# Redesigning a nanobody against an archaeal KEOPS subunit

The target is a KEOPS complex subunit from Thermoplasmatales archaeon SG8-52-4, and the chain modelled may be only one domain of it. KEOPS is best known for helping to install a universal modification on transfer RNA.

Target sequence: MKSFQNRWGEIMDFKCDIIIEFDTDEKVKNVKKSIEVDNFDFVTLKVIGKKLEAHIKAKSISSLLHTLDDYLACISIASNIVD

The binder is a nanobody, numbered here sequentially along the chain, not by an antibody scheme.

Starting nanobody: QVQLQESGGGLVQAGGSLRLSCAASGRTDSIISIGWFRQAPGKEREFVAAVYWLTGRTYNADSVKGRFTISRDNAKNTVSLQMNSLKPEDTAVYYCAARAFGPGRGRRYSYWGQGTQVTVSS

The site combines one face of a target helix, running from S62 to I81, with a nearby stretch from S34 to F40. Acidic residues (E36, D38, D69, D70) lie close to a greasy surface that includes I35, L65, A73, C74, I77 and A78. Everything said here about structure and binding is a plausible estimate from a structure prediction model; nothing was measured. The starting nanobody was the first baseline, and the model could not place it on the target with confidence.

## Y52D

It would seem that Y52D, in CDR2, left predicted affinity for the target lower. Neither the baseline nor the mutant had a trustworthy pose, so no contact explains the drop. The mutation replaced a large aromatic ring with a negative charge, which may suit an acid-rich site poorly. The starting nanobody stayed the baseline.

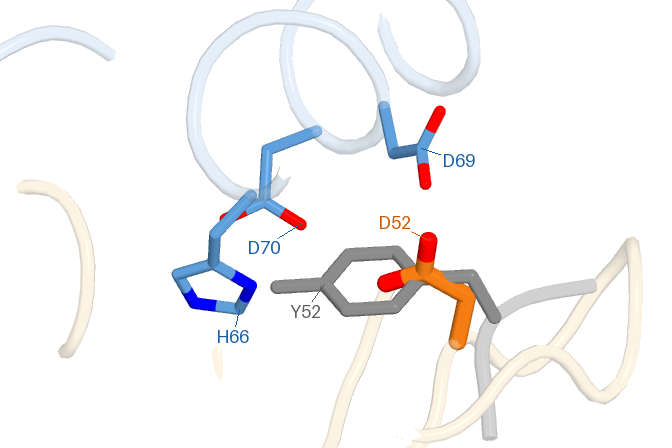
Y52D in CDR2, with the old side chain in gray, the new one in orange and the target's H66, D69 and D70 in blue. Here and below, any dashes link polar atoms that lie close in one sampled model; a bond that most other predictions lack is treated as absent in the text.

## R57K, Y59R and G102P

It seems that R57K and Y59R in CDR2 with G102P in CDR3, when placed together in the baseline, were inconsequential for predicted binding. The model still found no reliable placement, so the contacts are silent. R57K kept a positive charge, Y59R exchanged an aromatic ring for another, and G102P stiffened the loop. Any of these effects could have offset another. None was carried forward.

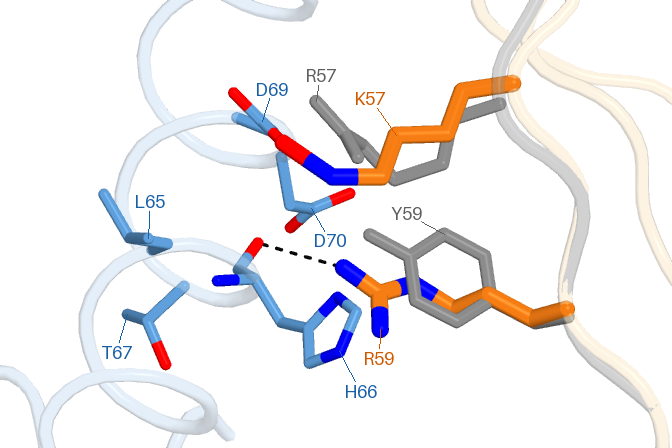
Y59R and R57K near the target's L65, H66, T67, D69 and D70, with the old binder laid onto the new pose.

## Y59D, F101H and R107I

Checked Y59D, F101H and R107I in silico; the trio looked like a predicted binder downgrade. Y59 is in CDR2, the other two in CDR3. Again there was no dependable pose before or after. Together the mutations removed a positive charge, added a negative one and gave up two aromatic rings, a plausible handicap near acidic and greasy residues, but the blame cannot be divided. The baseline was unchanged.

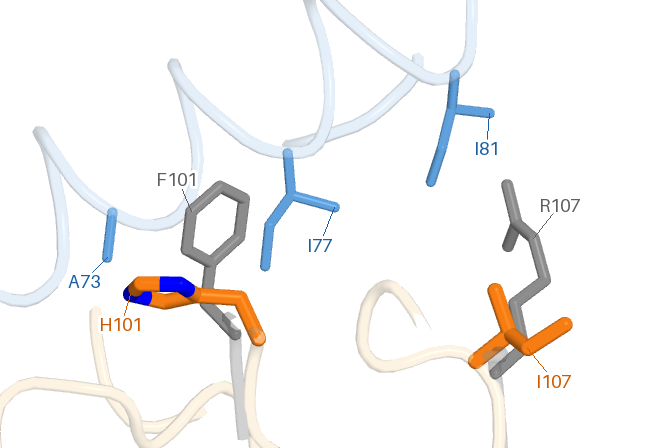
F101H and R107I near the target's A73, I77 and I81, with the old binder laid onto the new pose.

## Y52N, R107L and R108Q

It would seem that Y52N in CDR2, with R107L and R108Q in CDR3, left predicted affinity for the target higher. A confident pose now appeared. N52 hydrogen-bonded to the backbone of the target's D69 and to D70, L107 packed against the target's Y71 and C74, and Q108 only grazed F40. A neutral amide can hydrogen-bond beside acids without adding the charge that Y52D brought, and leucine suits a greasy patch. The gain belongs to the group, since no mutation was tested alone. All three became part of the new baseline.

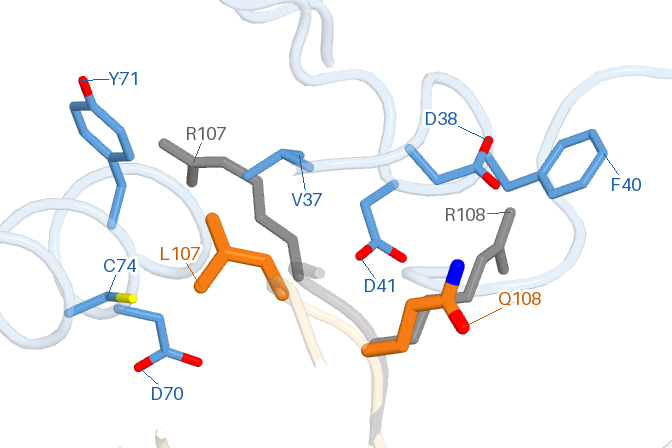
R107L and R108Q near the target's V37, D38, F40, D41, D70, Y71 and C74, with the old binder laid onto the new pose.

## L107E

It seems that L107E, in CDR3, was unfavorable to predicted binding when placed in the baseline. L107 had packed on the target's Y71 and C74; E107 lost both and made only faint contact with D38, N39 and D41. The binding pose moved, and the binder's R99 and F101 picked up packing on F40 and C74. Those gains evidently did not compensate, probably because an acid was now sitting near other acids. L107 was kept.

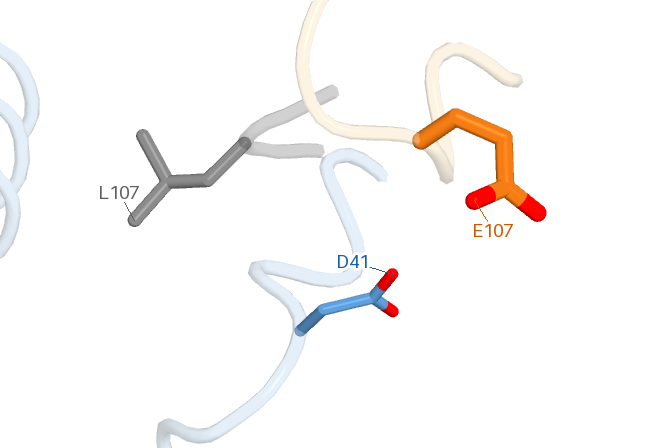
L107E near the target's D41, with the old binder laid onto the new pose.

## R57K

Checked R57K in silico; it looked like a predicted binder downgrade. In the baseline, this CDR2 arginine formed a salt bridge with the target's D69. K57 carried the same charge but was left with only a slight touch on D69, and the binder's T55 lost its packing there too. Positive charge alone was apparently not enough; arginine's larger, multi-pronged head group may hold the acid better. R57 remained.

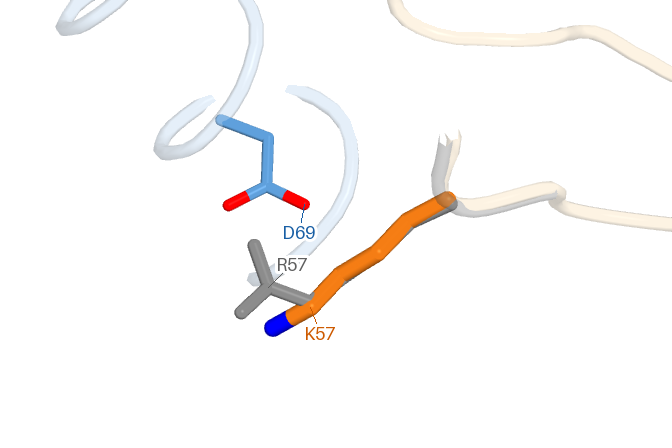
R57K in CDR2, facing the target's D69.

## Y59N, L107I and Q108N

It would seem that Y59N in CDR2, with L107I and Q108N in CDR3, left predicted affinity for the target far lower. The confident pose vanished. With it went the packing of Y59 on the target's L65, H66 and D69, its hydrogen bond to D69, and the packing of L107 on Y71 and C74. Losing a broad aromatic side chain is a likely contributor, though the three mutations were not separated. The baseline stood.

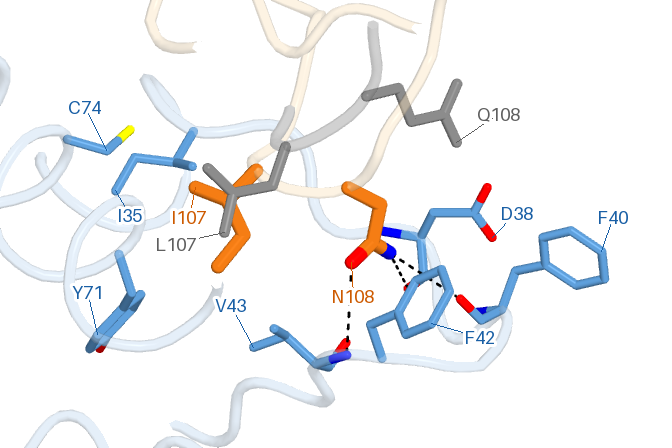
L107I and Q108N near the target's I35, D38, F40, F42, V43, Y71 and C74.

## G106R

It seems that G106R, in CDR3, was unfavorable to predicted binding when placed in the baseline. That is not what the contacts suggest: G106 had only brushed the target's I35 and E36, whereas R106 packed on E36, and the binder's F101 gained packing on C74. The modelled contacts do not account for the loss. G106 was retained.

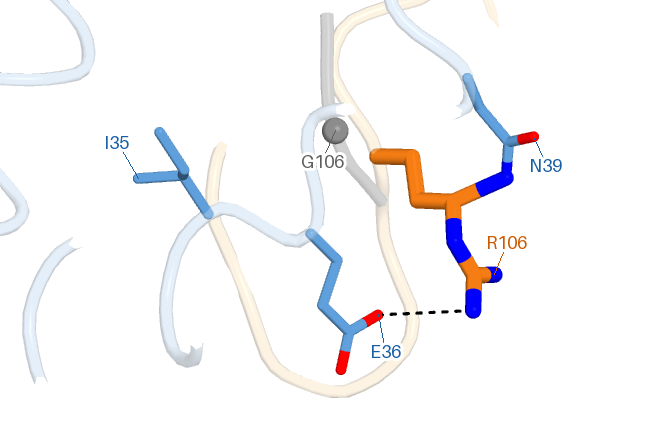
G106R in CDR3, near the target's I35, E36 and N39.

## Q108N

Checked Q108N in silico; it looked like a wash for predicted binding. Q108, in CDR3, had touched the target's F40 lightly, and N108 did much the same, adding a light touch on E36. The two side chains share an amide and differ mainly in length, so a small effect at a weak contact is unsurprising. Q108 stayed in the baseline.

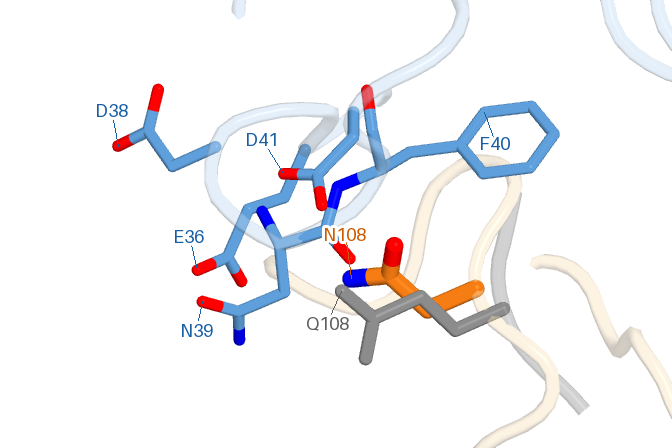
Q108N in CDR3, near the target's E36, D38, N39, F40 and D41.

## Y59T, L107F and Y109E

It would seem that Y59T in CDR2, with L107F and Y109E in CDR3, left predicted affinity for the target far lower. The model lost its confident placement, along with Y59's contacts to the target's L65, H66 and D69, L107's packing on Y71 and C74, and Y109's hydrogen bond to H66. Two tyrosines had gone and an acid had arrived, either of which could hurt, but the result cannot be assigned to one mutation. None was kept.

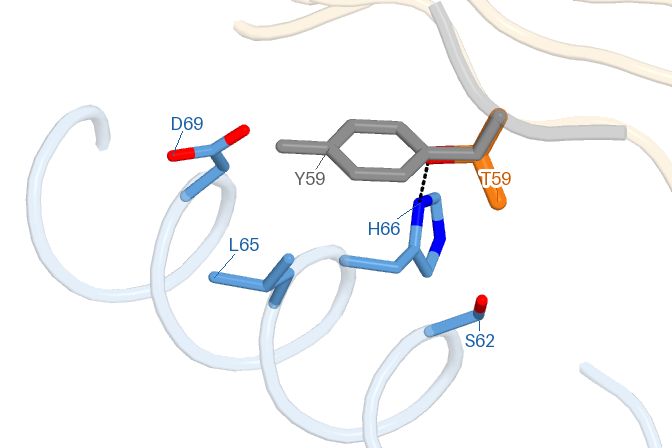
Y59T in CDR2, near the target's S62, L65, H66 and D69.

## N52W

It seems that N52W, in CDR2, was unfavorable to predicted binding when placed in the baseline. W52 packed on the target's H66 and D69 and still hydrogen-bonded to D70, but the bond to the backbone of D69 was gone. The pose also shifted, costing the binder S33's hydrogen bond to D70, F47's packing on H66 and T55's packing on D69. The bulk of tryptophan probably forced that movement. N52 was kept.

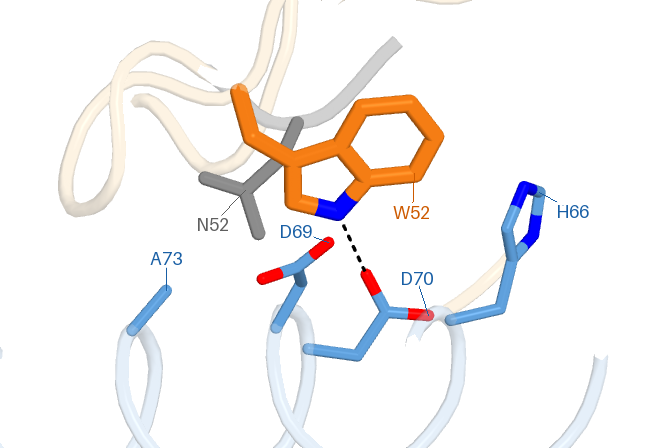
N52W in CDR2, near the target's H66, D69, D70 and A73.

## G106P

Checked G106P in silico; it looked like a predicted binder upgrade. Where G106 had merely brushed the target's I35 and E36, P106 packed on I35 and C74, and the neighboring F101 of the binder gained packing on C74. Proline offers a nonpolar surface that glycine lacks, and it may also steady the CDR3 loop. G106P joined the baseline.

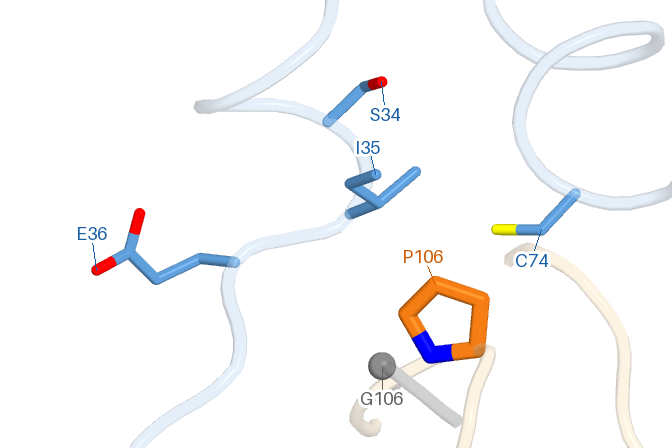
G106P in CDR3, near the target's S34, I35, E36 and C74.

## F101Y

It would seem that F101Y, in CDR3, left predicted affinity for the target higher. F101 had packed on the target's S34, I35, C74, I77 and A78. Y101 gave up I35 and C74 but kept the others, added I81 and formed a hydrogen bond to S34. Tyrosine's hydroxyl group, on an otherwise similar ring, is the likely advantage. Elsewhere in CDR3, R105 gained packing on E36, while L107 exchanged V37 and C74 for V43. F101Y entered the baseline.

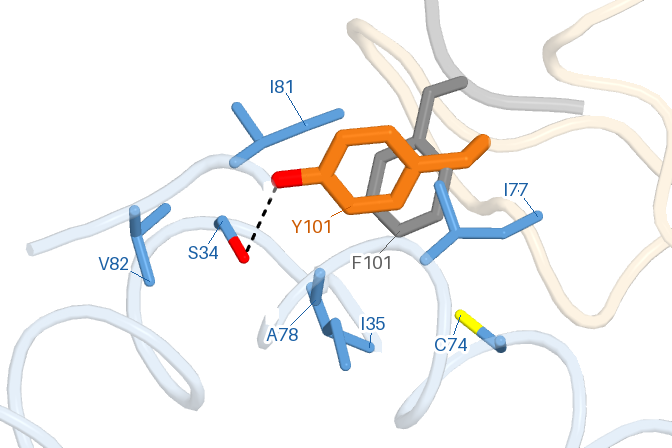
F101Y in CDR3, near the target's S34, I35, C74, I77, A78, I81 and V82.

## I31M, R57E and Y59N

It seems that I31M in CDR1, with R57E and Y59N in CDR2, was highly unfavorable to predicted binding when placed in the baseline. No confident pose survived. I31 had made only marginal contact with the target's I77, but R57 had held D69 in a salt bridge, and Y59 had packed on L65, H66 and D69. Reversing the charge opposite D69 is an obvious suspect, with the lost tyrosine another; the data do not separate them. The baseline was unchanged.

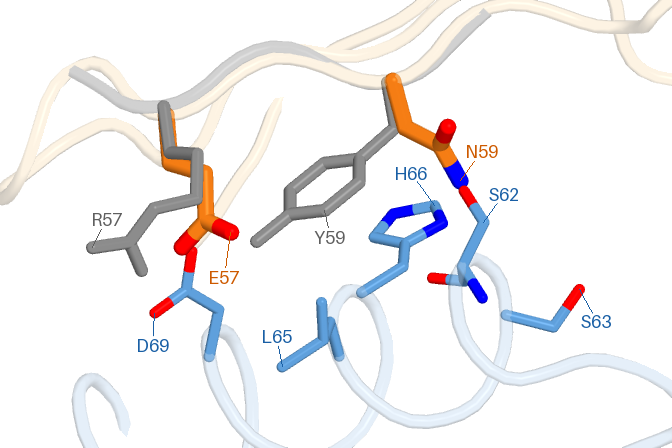
Y59N and R57E near the target's S62, S63, L65, H66 and D69, with the mutant laid onto the earlier design's pose.

## N52P

Checked N52P in silico; it looked like a severe predicted binder downgrade. P52 still packed on the target's D69 but lost the hydrogen bonds to the D69 backbone and to D70. New packing by the binder's L54 on L72, and by L107 and Q108 on F40, did not make up for it. Proline has no side-chain polar group to replace asparagine's amide, which probably explains much of the loss. N52 stayed.

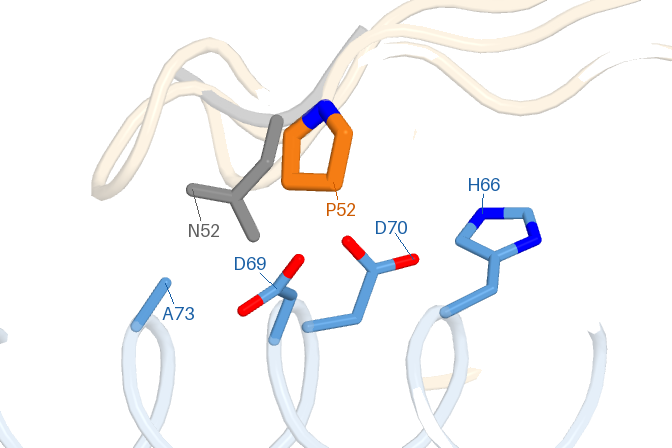
N52P in CDR2, near the target's H66, D69, D70 and A73.

## S30L

It would seem that S30L, in CDR1, left predicted affinity for the target higher. The contact change was modest: S30 had skimmed the target's I77, and L30 skimmed both I77 and I81. A greasy side chain is a better match than serine for two isoleucines, though such light contacts explain the gain only partly. S30L was added to the baseline.

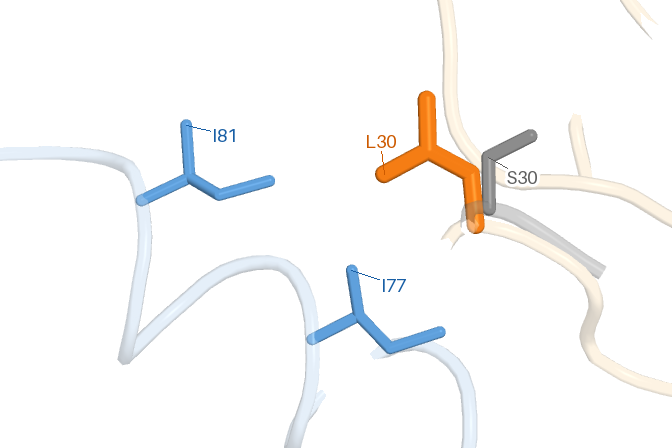
S30L in CDR1, near the target's I77 and I81.

## S33Q

It seems that S33Q, in CDR1, was highly unfavorable to predicted binding when placed in the baseline. S33 had hydrogen-bonded to the target's D70; with Q33 the model no longer found a confident pose. Glutamine is also polar, so its greater length, perhaps too much for the space available, is the likelier problem. S33 was kept.

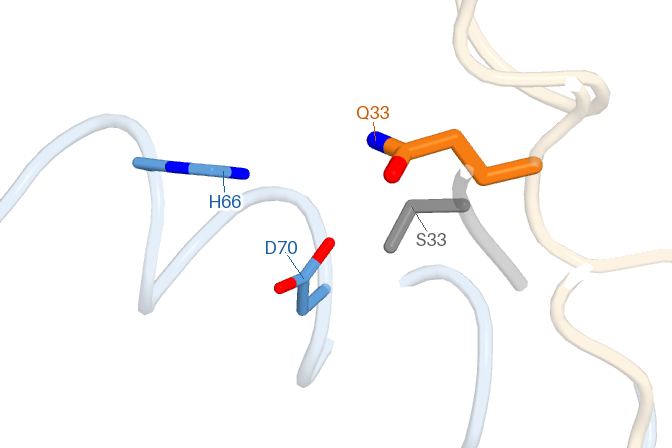
S33Q in CDR1, near the target's H66 and D70.

## The final design

The best design was therefore the S30L mutant, which also carried Y52N, F101Y, G106P, R107L and R108Q. It was predicted to bind far better than the starting nanobody, through a confidently modelled interface.

Final nanobody: QVQLQESGGGLVQAGGSLRLSCAASGRTDLIISIGWFRQAPGKEREFVAAVNWLTGRTYNADSVKGRFTISRDNAKNTVSLQMNSLKPEDTAVYYCAARAYGPGRPLQYSYWGQGTQVTVSS

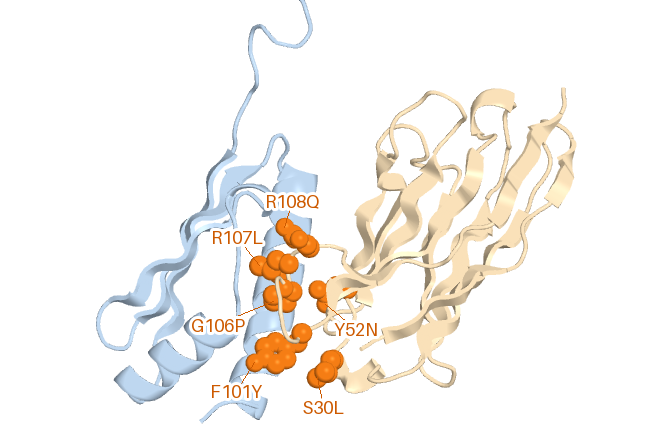
The whole final complex, with the target in pale blue, the binder in pale orange and the side chains that differ from the start as orange spheres.

## What this target wants from a binder

The predictions favor a binder that meets the target's acids with arginines and short polar groups, and its greasy helix face with nonpolar or aromatic side chains.

In the final model, the binder's R57, R99 and R105 formed salt bridges with the target's D69, D70 and D38. Only R57 was tested: lysine alone was predicted to be worse there, and glutamate failed in company with other mutations. At position 52, asparagine was favored over tryptophan and proline, apparently for its hydrogen bonds to D69 and D70. At position 33, a small serine was favored over glutamine.

Tyrosine looked valuable at position 59, where it covered L65, H66 and D69, but every replacement came with other mutations, so that lesson is tentative. At 101, tyrosine was favored over phenylalanine, pairing ring packing with a hydrogen bond to S34. Proline suited 106 better than glycine or arginine, and leucine suited 30 better than serine. Leucine also beat glutamate at 107, while isoleucine and phenylalanine were never tested there alone in the confident pose. Position 108 tolerated either glutamine or asparagine.

The clearest thing to avoid is added negative charge: Y52D and L107E were each predicted to weaken binding on their own. Bulk or stiffness at position 52, and extra length at 33, also look costly. New contacts elsewhere did not reliably repay the loss of those polar anchors.